Q: A lysine, the first of an adjacent pair on a helix, stands out at the site on this target, a bacterial member of the ribosomal protein L7Ae family.

The target sequence is: MSKGKHIPLRTCIGCGEKKPKRELLRIVRTEDNSISYDPKGKASGRGTYICPKKECLELAIKKKAFSYALKCEISRESLERLKEELEKEITRRGEMVV

The starting antibody Fv is: VH: QVQLVQSGAEVKKPGASVKVSCKASGYTFTSSKINWMRQAPGQGLEWMGWINTGSDDTTYADKFQGRVTFTLDTSISTAYMELSRLRSDDTAVYYCARDAGGPRYPFLVKWGQGTLVTVSS VL: DVVMTQSPLSLPVTLGQPASISCRSSQSLVGIDGIDFLHWYLQKPGQSPQLLIYLDDIRAWGVPDRFSGSGSGTDFTLKISRVEAEDVGVYYCMQTVGDKYTFGQGTKLEIK

Co-folded model of the target and the binder:
């Protein structure tokens, strides 16, 4: 492990801004093609990220960015469940601190 | 929890200047723009411009160019709008509002309570 | 100079009936990602404006689903499926596609 390790950055698929991975919410597609929020960031599968902001969630949905980033079709029902899950986490965190 | 709290009402004479403050809380002040609007009594909304709270870059509506100045005090999360050479038709409620969409998707999400500025001789 | 034109400017509506407000722009509001940068605000009597709809058709948080936005390019519509007493106020469309933003003139919605 070297000093000065590169801080991993990821792009929010809502607003398009690059941020440290730890500041973002990870959404994962698992082996069974289920889509869910990954709170620990360790779930196996293809992942994508959004800022913990309602506006970034709504932008990602409008842009159909989850389907594009996760390379799968997402049913309306699955997207609504994902939206509810992410909205709860966004509310729990509030606006981005400082 | 996002709040924008503006300074109180002002009464000014023609030719004077007014400076309205807008104090932000509940978010990272330097992460978004502050827009300024006004509304004359019984009239519609009029956009005056914005200031980028991270860079100090400004954009002013053509009508106000040369008379309006936006400034910041980031140490107290406050934006200011100063309008000079006031006329009676500058009588209006002045609003600040937060742009929540970031640099790529601007839209105003939260407005201050408004500041009435009355210009009378 | 994007000119935003609303119609009607005055909209008396019977309680419980639908309402529709038009907004036309002098030039296309299509921005990045093919998204229309058109937003709707409501100013209730004695209050600051509040966001209803952003980016054409996204409802702001807490806005009832009886409000909907639609349209593209230069023609946009705000619809209220069943008008309630709390919907009284002035509705504004706003564009942010250019570097200088503009509002429509406002539509005053009243219960008749």
């Amino acid at each position: 492990m070297s000093k000065g390790k590169h801080i991993p950055l990821r792009t929010c698929i809502g607003c398009g801004e690059k941020k440290p991975k730890r500041e973002l919410l990870r959404i994962v597609r698992t082996e069974d093609n289920s889509i869910s929020y990954d709170p620990k960031g360790k779930a196996s599968g293809r992942g994508t990220y959004i800022c913990p902001k309602k506006e970034c969630l709504e932008l990602a949905i409008k842009k159909k960015a989850f389907s594009y980033a996760l390379k799968c079709e997402i049913s309306r029902e699955s997207l609504e469940r994902l939206k509810e899950e992410l909205e709860k986490e966004i509310t729990r965190r509030g606006e981005m601190v400082v | 929890q996002v709040q924008l709290v503006q300074s109180g009402a002002e009464v000014k004479k023609p030719g004077a200047s007014v400076k309205v403050s807008c104090k932000a809380s509940g978010y990272t002040f330097t992460s978004s723009k502050i827009n300024w609007m006004r509304q004359a009594p019984g009239q519609g909304l009029e956009w005056m411009g914005w200031i980028n709270t991270g860079s100090d870059d400004t954009t002013y509506a053509d009508k106000f160019q040369g008379r309006v100045t936006f400034t910041l005090d980031t140490s107290i999360s406050t934006a200011y709008m100063e309008l000079s050479r006031l006329r009676s038709d500058d009588t209006a409620v002045y609003y600040c509002a937060r742009d929540a969409g970031g640099p790529r998707y601007p839209f105003l999400v939260k407005w201050g309570q408004g500041t009435l500025v009355t210009v009378s001789s | 100079d994007v000119v935003m034109t609303q119609s009607p400017l005055s909209l008396p509506v019977t309680l419980g009936q639908p309402a529709s407000i038009s907004c036309r722009s002098s030039q296309s509001l299509v921005g990045i990602d093919g998204i229309d940068f058109l937003h709707w605000y409501l100013q209730k009597p004695g209050q600051s404006p509040q966001l209803l709809i952003y980016l054409d058709d996204i409802r702001a948080w807490g806005v009832p689903d009886r409000f909907s936005g639609s349209g593209s390019g230069t023609d946009f519509t705000l619809k209220i499926s069943r008008v309630e007493a709390e919907d009284v106020g002035v509705y504004y469309c706003m564009q942010t596609v250019g570097d200088k933003y503009t509002f429509g003139q406002g539509t005053k919605l009243e219960i008749k």

How do they meet?

A: All structures and binding effects here are computed estimates, with no experimental test behind them. Numbering runs sequentially along each chain. That lysine, target Lys62, forms a salt bridge with light Asp57, while target Lys63 pairs with light Asp33. The heavy chain's CDR-H3 loop lies against target Cys15, Gly16, Glu17, Glu55 and Leu59. The starting design is the current lead until another outranks it.

Q: How does a design with heavy T28Y and A100D plus light D33Y and I58D fare?

A: It is predicted to fare far worse, with no reliable placement on the target. Heavy Ala100 normally rests against target Glu55, and light Ile58 against target Glu58 and Lys62, so the new aspartates may be repelled by those glutamates. Light Tyr33 also lacks the charge that pairs with target Lys63.

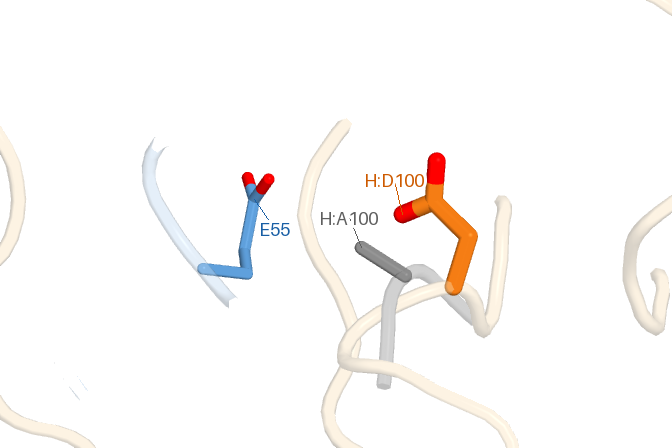
Heavy A100D is laid onto the earlier pose near target Glu55, with the old side chain gray, the new one orange and the target blue. Each close-up shows one of several predicted models, with close polar atoms joined by dashes; the description keeps to bonds found in a majority of the models.

Q: Does heavy Y105R with light I35L, Y54N and L55G reduce affinity?

A: Yes, predicted affinity drops sharply, and the pose is uncertain. In the current lead, heavy Tyr105 lies against target Cys15 and Leu59 and hydrogen-bonds to target Lys63. Arginine would bring positive charge toward that lysine, though the light swaps may share the blame.

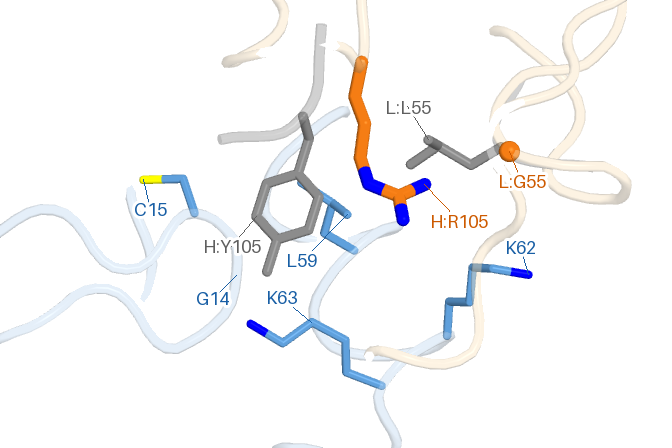
Heavy Y105R and light L55G are overlaid on the earlier pose beside target Cys15, Leu59, Lys62 and Lys63.

Q: Would binding be better or worse after heavy R104V, Y105F and L108T with light I35L?

A: Much worse, the prediction says. These swaps alter heavy Arg104, which rests on target Gly16, and remove the hydroxyl that heavy Tyr105 offers target Lys63. No dependable pose emerges, and the individual effects cannot be separated.

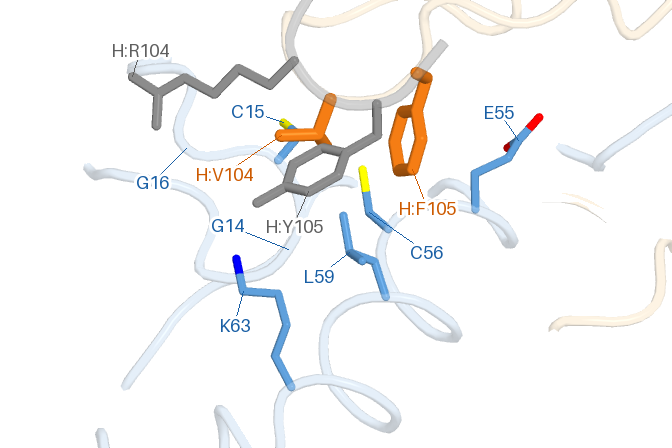
Heavy Y105F and R104V appear with target Cys15, Gly16, Leu59 and Lys63.

Q: How does heavy R104L fare alone?

A: Far worse in the prediction, with no settled pose. Leucine keeps some bulk but loses the reach, charge and hydrogen-bond donors of arginine. A hydrophobic side chain seems a poor match for target Gly16, which offers only backbone.

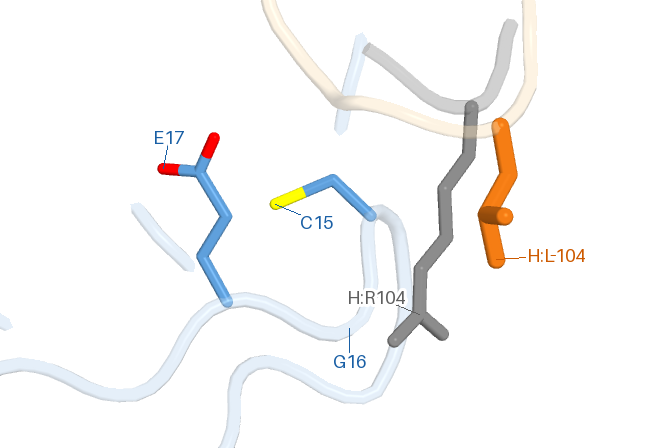
Heavy R104L is shown beside target Cys15, Gly16 and Glu17.

Q: Do light I35L, D36S, T96R and G98N reduce affinity?

A: Yes, a large loss is expected. Of these positions, only light Ile35 in CDR-L1 steadily touches the target, at Lys62 and Lys63. Leucine's different branching may fit poorly, or the other swaps may reshape the loops, but the modelled complex is too uncertain to tell.

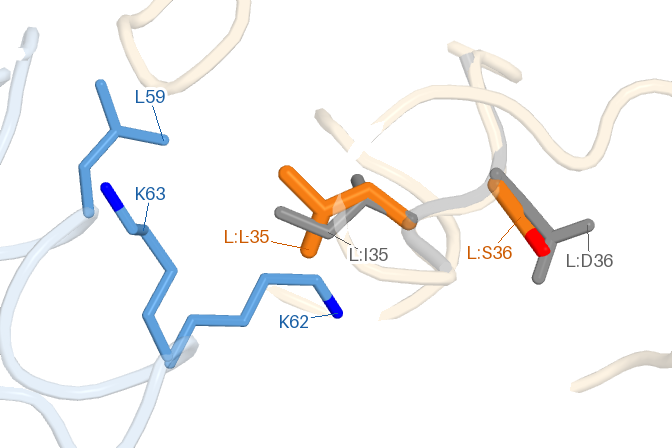
Light I35L and D36S are placed on the earlier pose near target Leu59, Lys62 and Lys63.

Q: Would the antibody bind better or worse after heavy A100N?

A: Better, by prediction, and this becomes the current lead. Where alanine leans on target Glu55, heavy Asn100 makes a hydrogen bond from its backbone to target Lys53. Light Tyr54, in the framework, also settles against target Glu55. Since the new bond uses backbone, the benefit may come from how CDR-H3 sits.

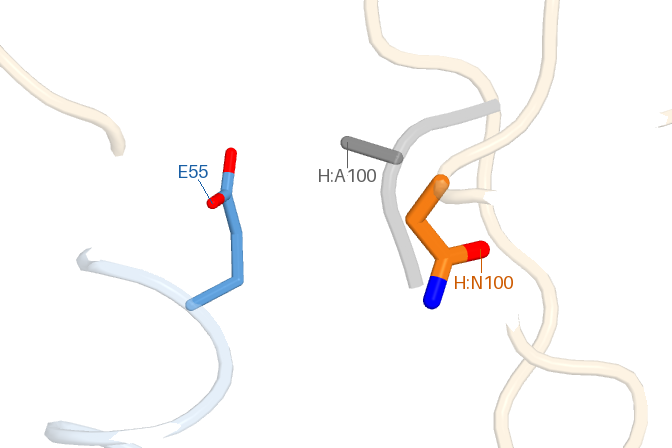
Heavy A100N is shown next to target Glu55.

Q: How does adding heavy Y27F, T28P, G102L and F107Y compare?

A: It is predicted to fare about equally, so the current lead stays. Heavy Leu102 reaches target Cys15, where glycine has no lasting contact. However, heavy Tyr107 only grazes target Glu55, against which phenylalanine packs, and light Tyr54 loses its packing there too. Gain and loss may cancel.

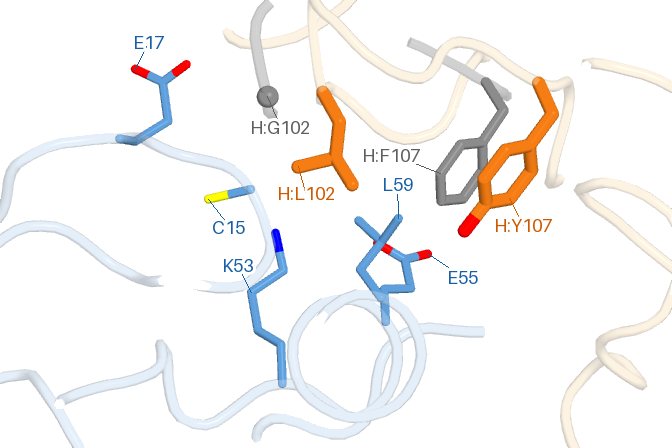
Heavy G102L and F107Y appear with target Cys15, Lys53 and Glu55.

Q: Do heavy Y27W, G102K and Y105M with light I58Y lower affinity?

A: Yes, computed binding is far poorer, without a trustworthy pose. Methionine removes the heavy Tyr105 ring from target Cys15 and Leu59, and heavy Lys102 would put like charge near target Lys53. Either could contribute.

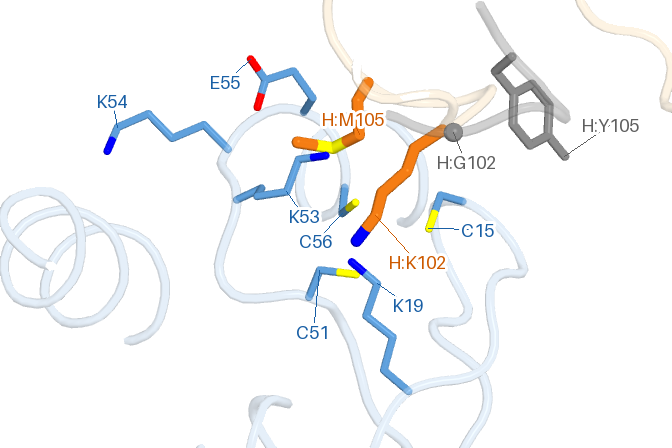
Heavy Y105M and G102K are overlaid on the earlier pose near target Cys15, Lys53 and Cys56.

Q: Does the antibody bind better or worse with heavy S55D and Y105F plus light D56E and I58L?

A: Better, as modelled, and all are carried into the current lead. In CDR-L2, light Glu56 forms a salt bridge with target Lys62 that the shorter aspartate does not, a plausible source of the gain. Light Leu58 keeps the packing on target Glu58 and Lys62. Heavy Phe105 gives up the hydrogen bond to target Lys63 but still covers target Cys15 and Leu59, so the hydroxyl seems dispensable here. Heavy Asp55 makes no lasting contact.

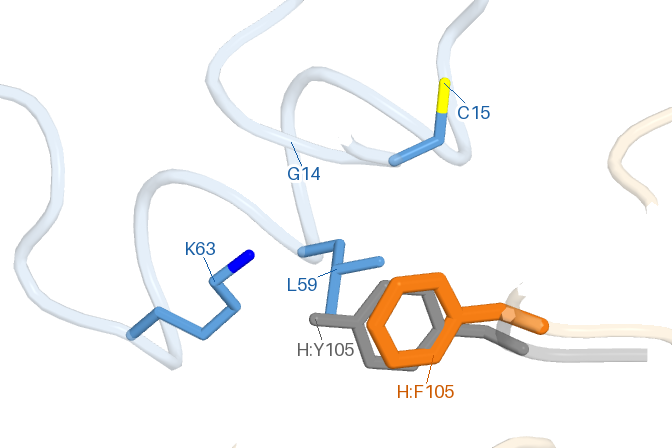
Heavy Y105F is shown among target Gly14, Cys15, Leu59 and Lys63.

Q: How does heavy F105V fare against that lead?

A: Far worse, according to the prediction, and the placement becomes unreliable. Valine is hydrophobic too, but probably too short to span target Cys15 and Leu59 as the ring does.

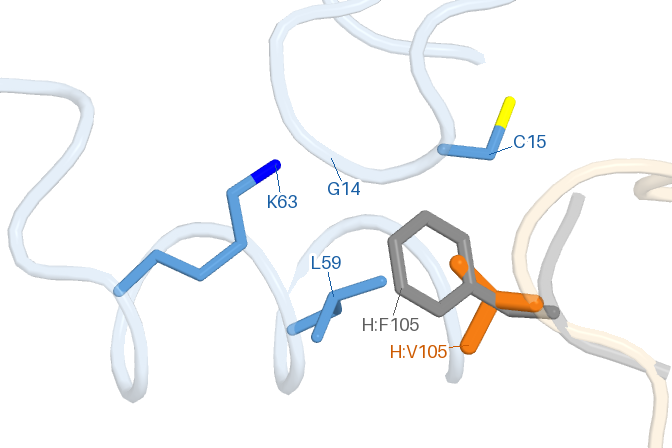
Heavy F105V is drawn with target Cys15, Leu59 and Lys63.

Q: Does heavy R104V by itself reduce affinity?

A: Yes, predicted affinity falls steeply, and no clear pose remains. In the current lead, heavy Arg104 rests on target Gly16 and hydrogen-bonds to the backbone of target Cys15. Valine, like leucine, has no polar side-chain group to meet that backbone, which may explain both results.

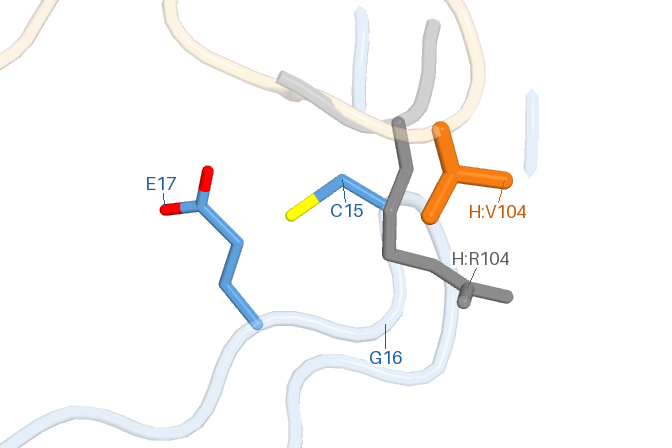
Heavy R104V appears beside target Cys15, Gly16 and Glu17.

Q: Would the antibody bind better or worse after light L58G?

A: Much worse, going by the prediction, with an uncertain pose. Glycine removes the side chain lying against target Glu58 and Lys62 and may loosen CDR-L2. Charged residues have hydrocarbon stems, and covering them seems to matter here.

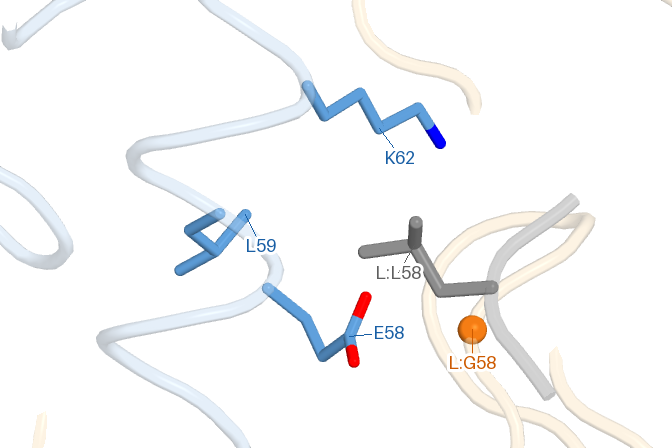
Light L58G is shown with target Glu58, Leu59 and Lys62.

Q: How does heavy S32Y fare?

A: It is predicted to fare better and becomes the current lead. Neither residue at this CDR-H1 position steadily touches the target, so direct contact does not explain it. The effect may be indirect: heavy Asn100 now packs against and hydrogen-bonds to target Glu55, and heavy Phe107 reaches target Val98.

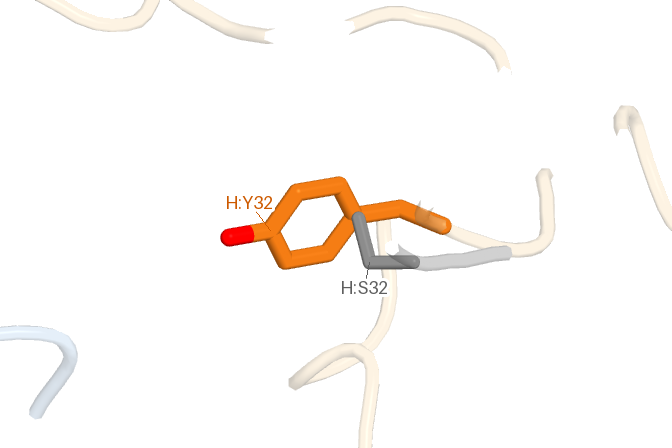
Heavy S32Y is shown with no target residue near enough to draw.

Q: Do heavy N100T and F107T with light D33E and E56N cost affinity?

A: Yes, a great deal by prediction. Heavy Thr107 loses the ring's contacts with target Glu55 and Val98, and neutral light Asn56 loses the salt bridge to target Lys62. Those are the likelier causes, since light Glu33 still pairs with target Lys63 and heavy Thr100 trades a hydrogen bond to target Glu55 for a backbone one to target Lys53.

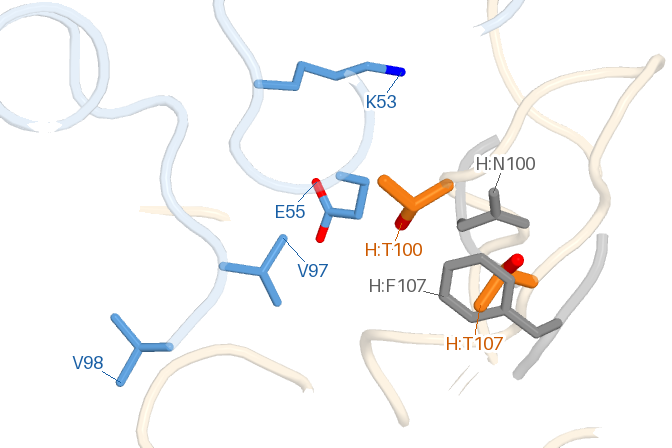
Heavy N100T and F107T appear with target Lys53, Glu55, Val97 and Val98.

Q: Would heavy N100S and R104K with light L58H and A60L bind better or worse?

A: Far worse is the expectation, and the pose is unresolved. Lysine keeps the charge of heavy Arg104 but may not reproduce its bond to the target Cys15 backbone. Light His58 is more polar than the leucine it replaces, and light Leu60 might crowd target Val98, which alanine just brushes.

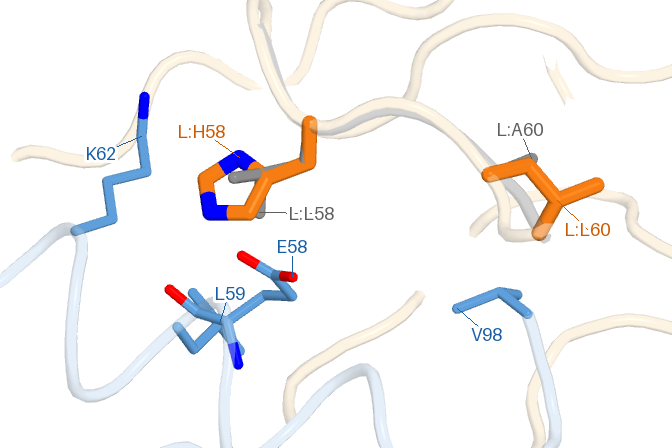
Light L58H and A60L are laid onto the earlier pose near target Glu58, Lys62 and Val98.

Q: How does heavy F105W fare alongside light I35A, Y54L and E56Q?

A: Far worse as computed, with no convincing placement. Tryptophan may be too large for the spot by target Cys15 and Leu59. Meanwhile, light Ala35 offers less surface to the target helix, light Leu54 lacks the ring that meets target Glu55 and Val98, and light Gln56 has no charge for target Lys62.

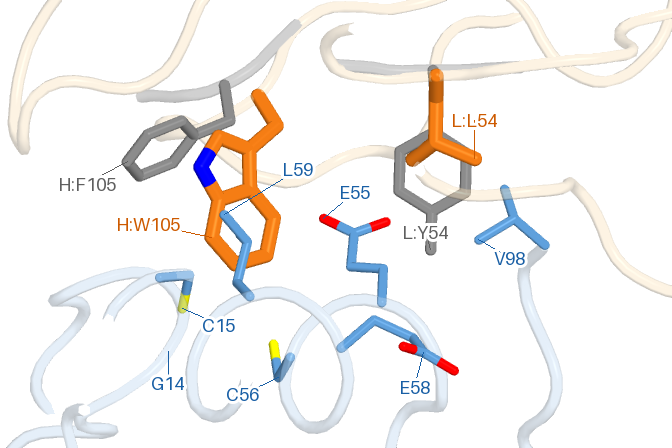
Heavy F105W and light Y54L are set on the earlier pose with target Cys15, Glu55, Leu59 and Val98.

Q: Do heavy G102L, P103R and F105Y with light L58I reduce affinity?

A: No, they raise predicted affinity, making this the current lead. Heavy Leu102 nestles against target Cys15, Lys53 and Cys56, which glycine leaves uncovered. Heavy Arg103 replaces proline's packing on target Glu17 with a backbone hydrogen bond, heavy Tyr105 regains its bond to target Lys63, and light Ile58 packs as leucine does. Heavy Tyr32 now bonds to target Lys53, although some contacts lapse, including heavy Phe107 with target Val98. No single swap can take the credit.

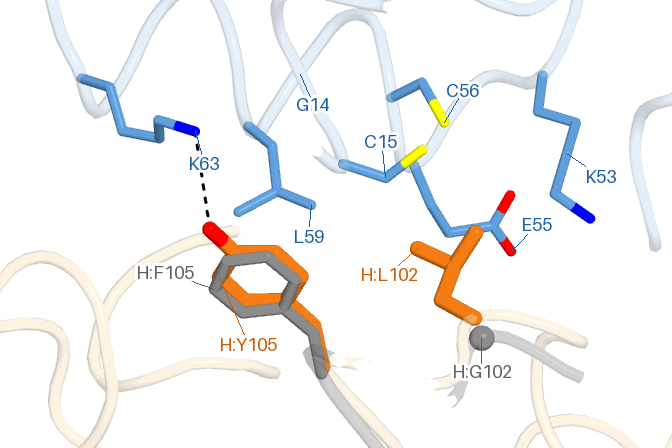
Heavy F105Y and G102L are shown with target Cys15, Lys53, Cys56, Leu59 and Lys63.

Q: Would binding be better or worse after heavy L102K and R104E with light D57E and W61Y?

A: Much worse, the prediction indicates, with no secure pose. Heavy Lys102 puts positive charge beside target Lys53, and the heavy Glu104 side chain cannot donate arginine's hydrogen bond, now made to the target Gly16 backbone. The light swaps may also disturb the Asp57 salt bridge to target Lys62 and the Trp61 packing on target Met96 and Val98.

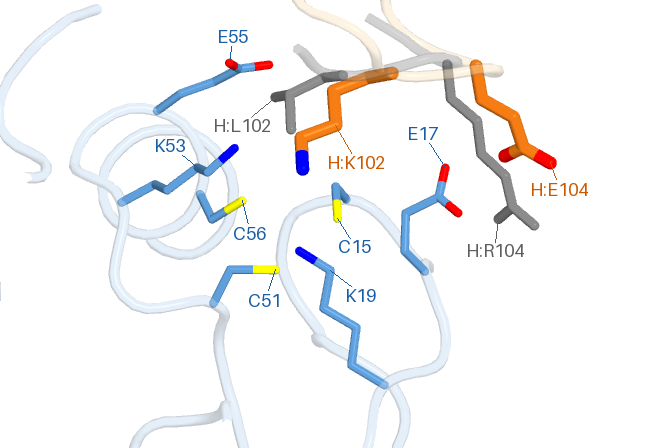
Heavy L102K and R104E appear near target Cys15, Glu17, Lys53 and Cys56.

Q: Which design ranks highest overall?

A: The one carrying heavy S32Y, S55D, A100N, G102L and P103R with light D56E. It is predicted to bind far better than the start, with a confidently modelled interface.

Its sequence is: VH: QVQLVQSGAEVKKPGASVKVSCKASGYTFTSYKINWMRQAPGQGLEWMGWINTGDDDTTYADKFQGRVTFTLDTSISTAYMELSRLRSDDTAVYYCARDNGLRRYPFLVKWGQGTLVTVSS VL: DVVMTQSPLSLPVTLGQPASISCRSSQSLVGIDGIDFLHWYLQKPGQSPQLLIYLEDIRAWGVPDRFSGSGSGTDFTLKISRVEAEDVGVYYCMQTVGDKYTFGQGTKLEIK

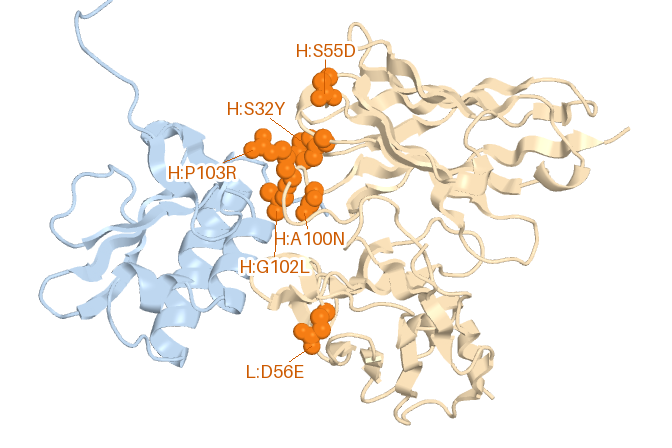
The whole final complex shows the target in pale blue, the binder in pale orange and side chains that differ from the start as orange spheres.

Q: What does this target want from a binder?

A: In CDR-H3, the predictions favor arginine at heavy 104 against the target backbone around Gly16, and tyrosine or phenylalanine at heavy 105 over target Cys15 and Leu59. Heavy Asn100 and Tyr32 each help as single swaps. Heavy Phe107 suits target Glu55, and heavy Leu102 fits by the target cysteines, though neither effect is isolated.

On the light chain, they favor acids at 33, 56 and 57 facing target Lys62 and Lys63, with Ile35 and either isoleucine or leucine at 58 packed against that helix.

They argue most clearly against leucine or valine at heavy 104, valine at heavy 105 and glycine at light 58. More tentatively, since these come only in combinations, they disfavor lysine at heavy 102, aspartates facing target Glu55 and Glu58, and removing the charges that meet the paired lysines.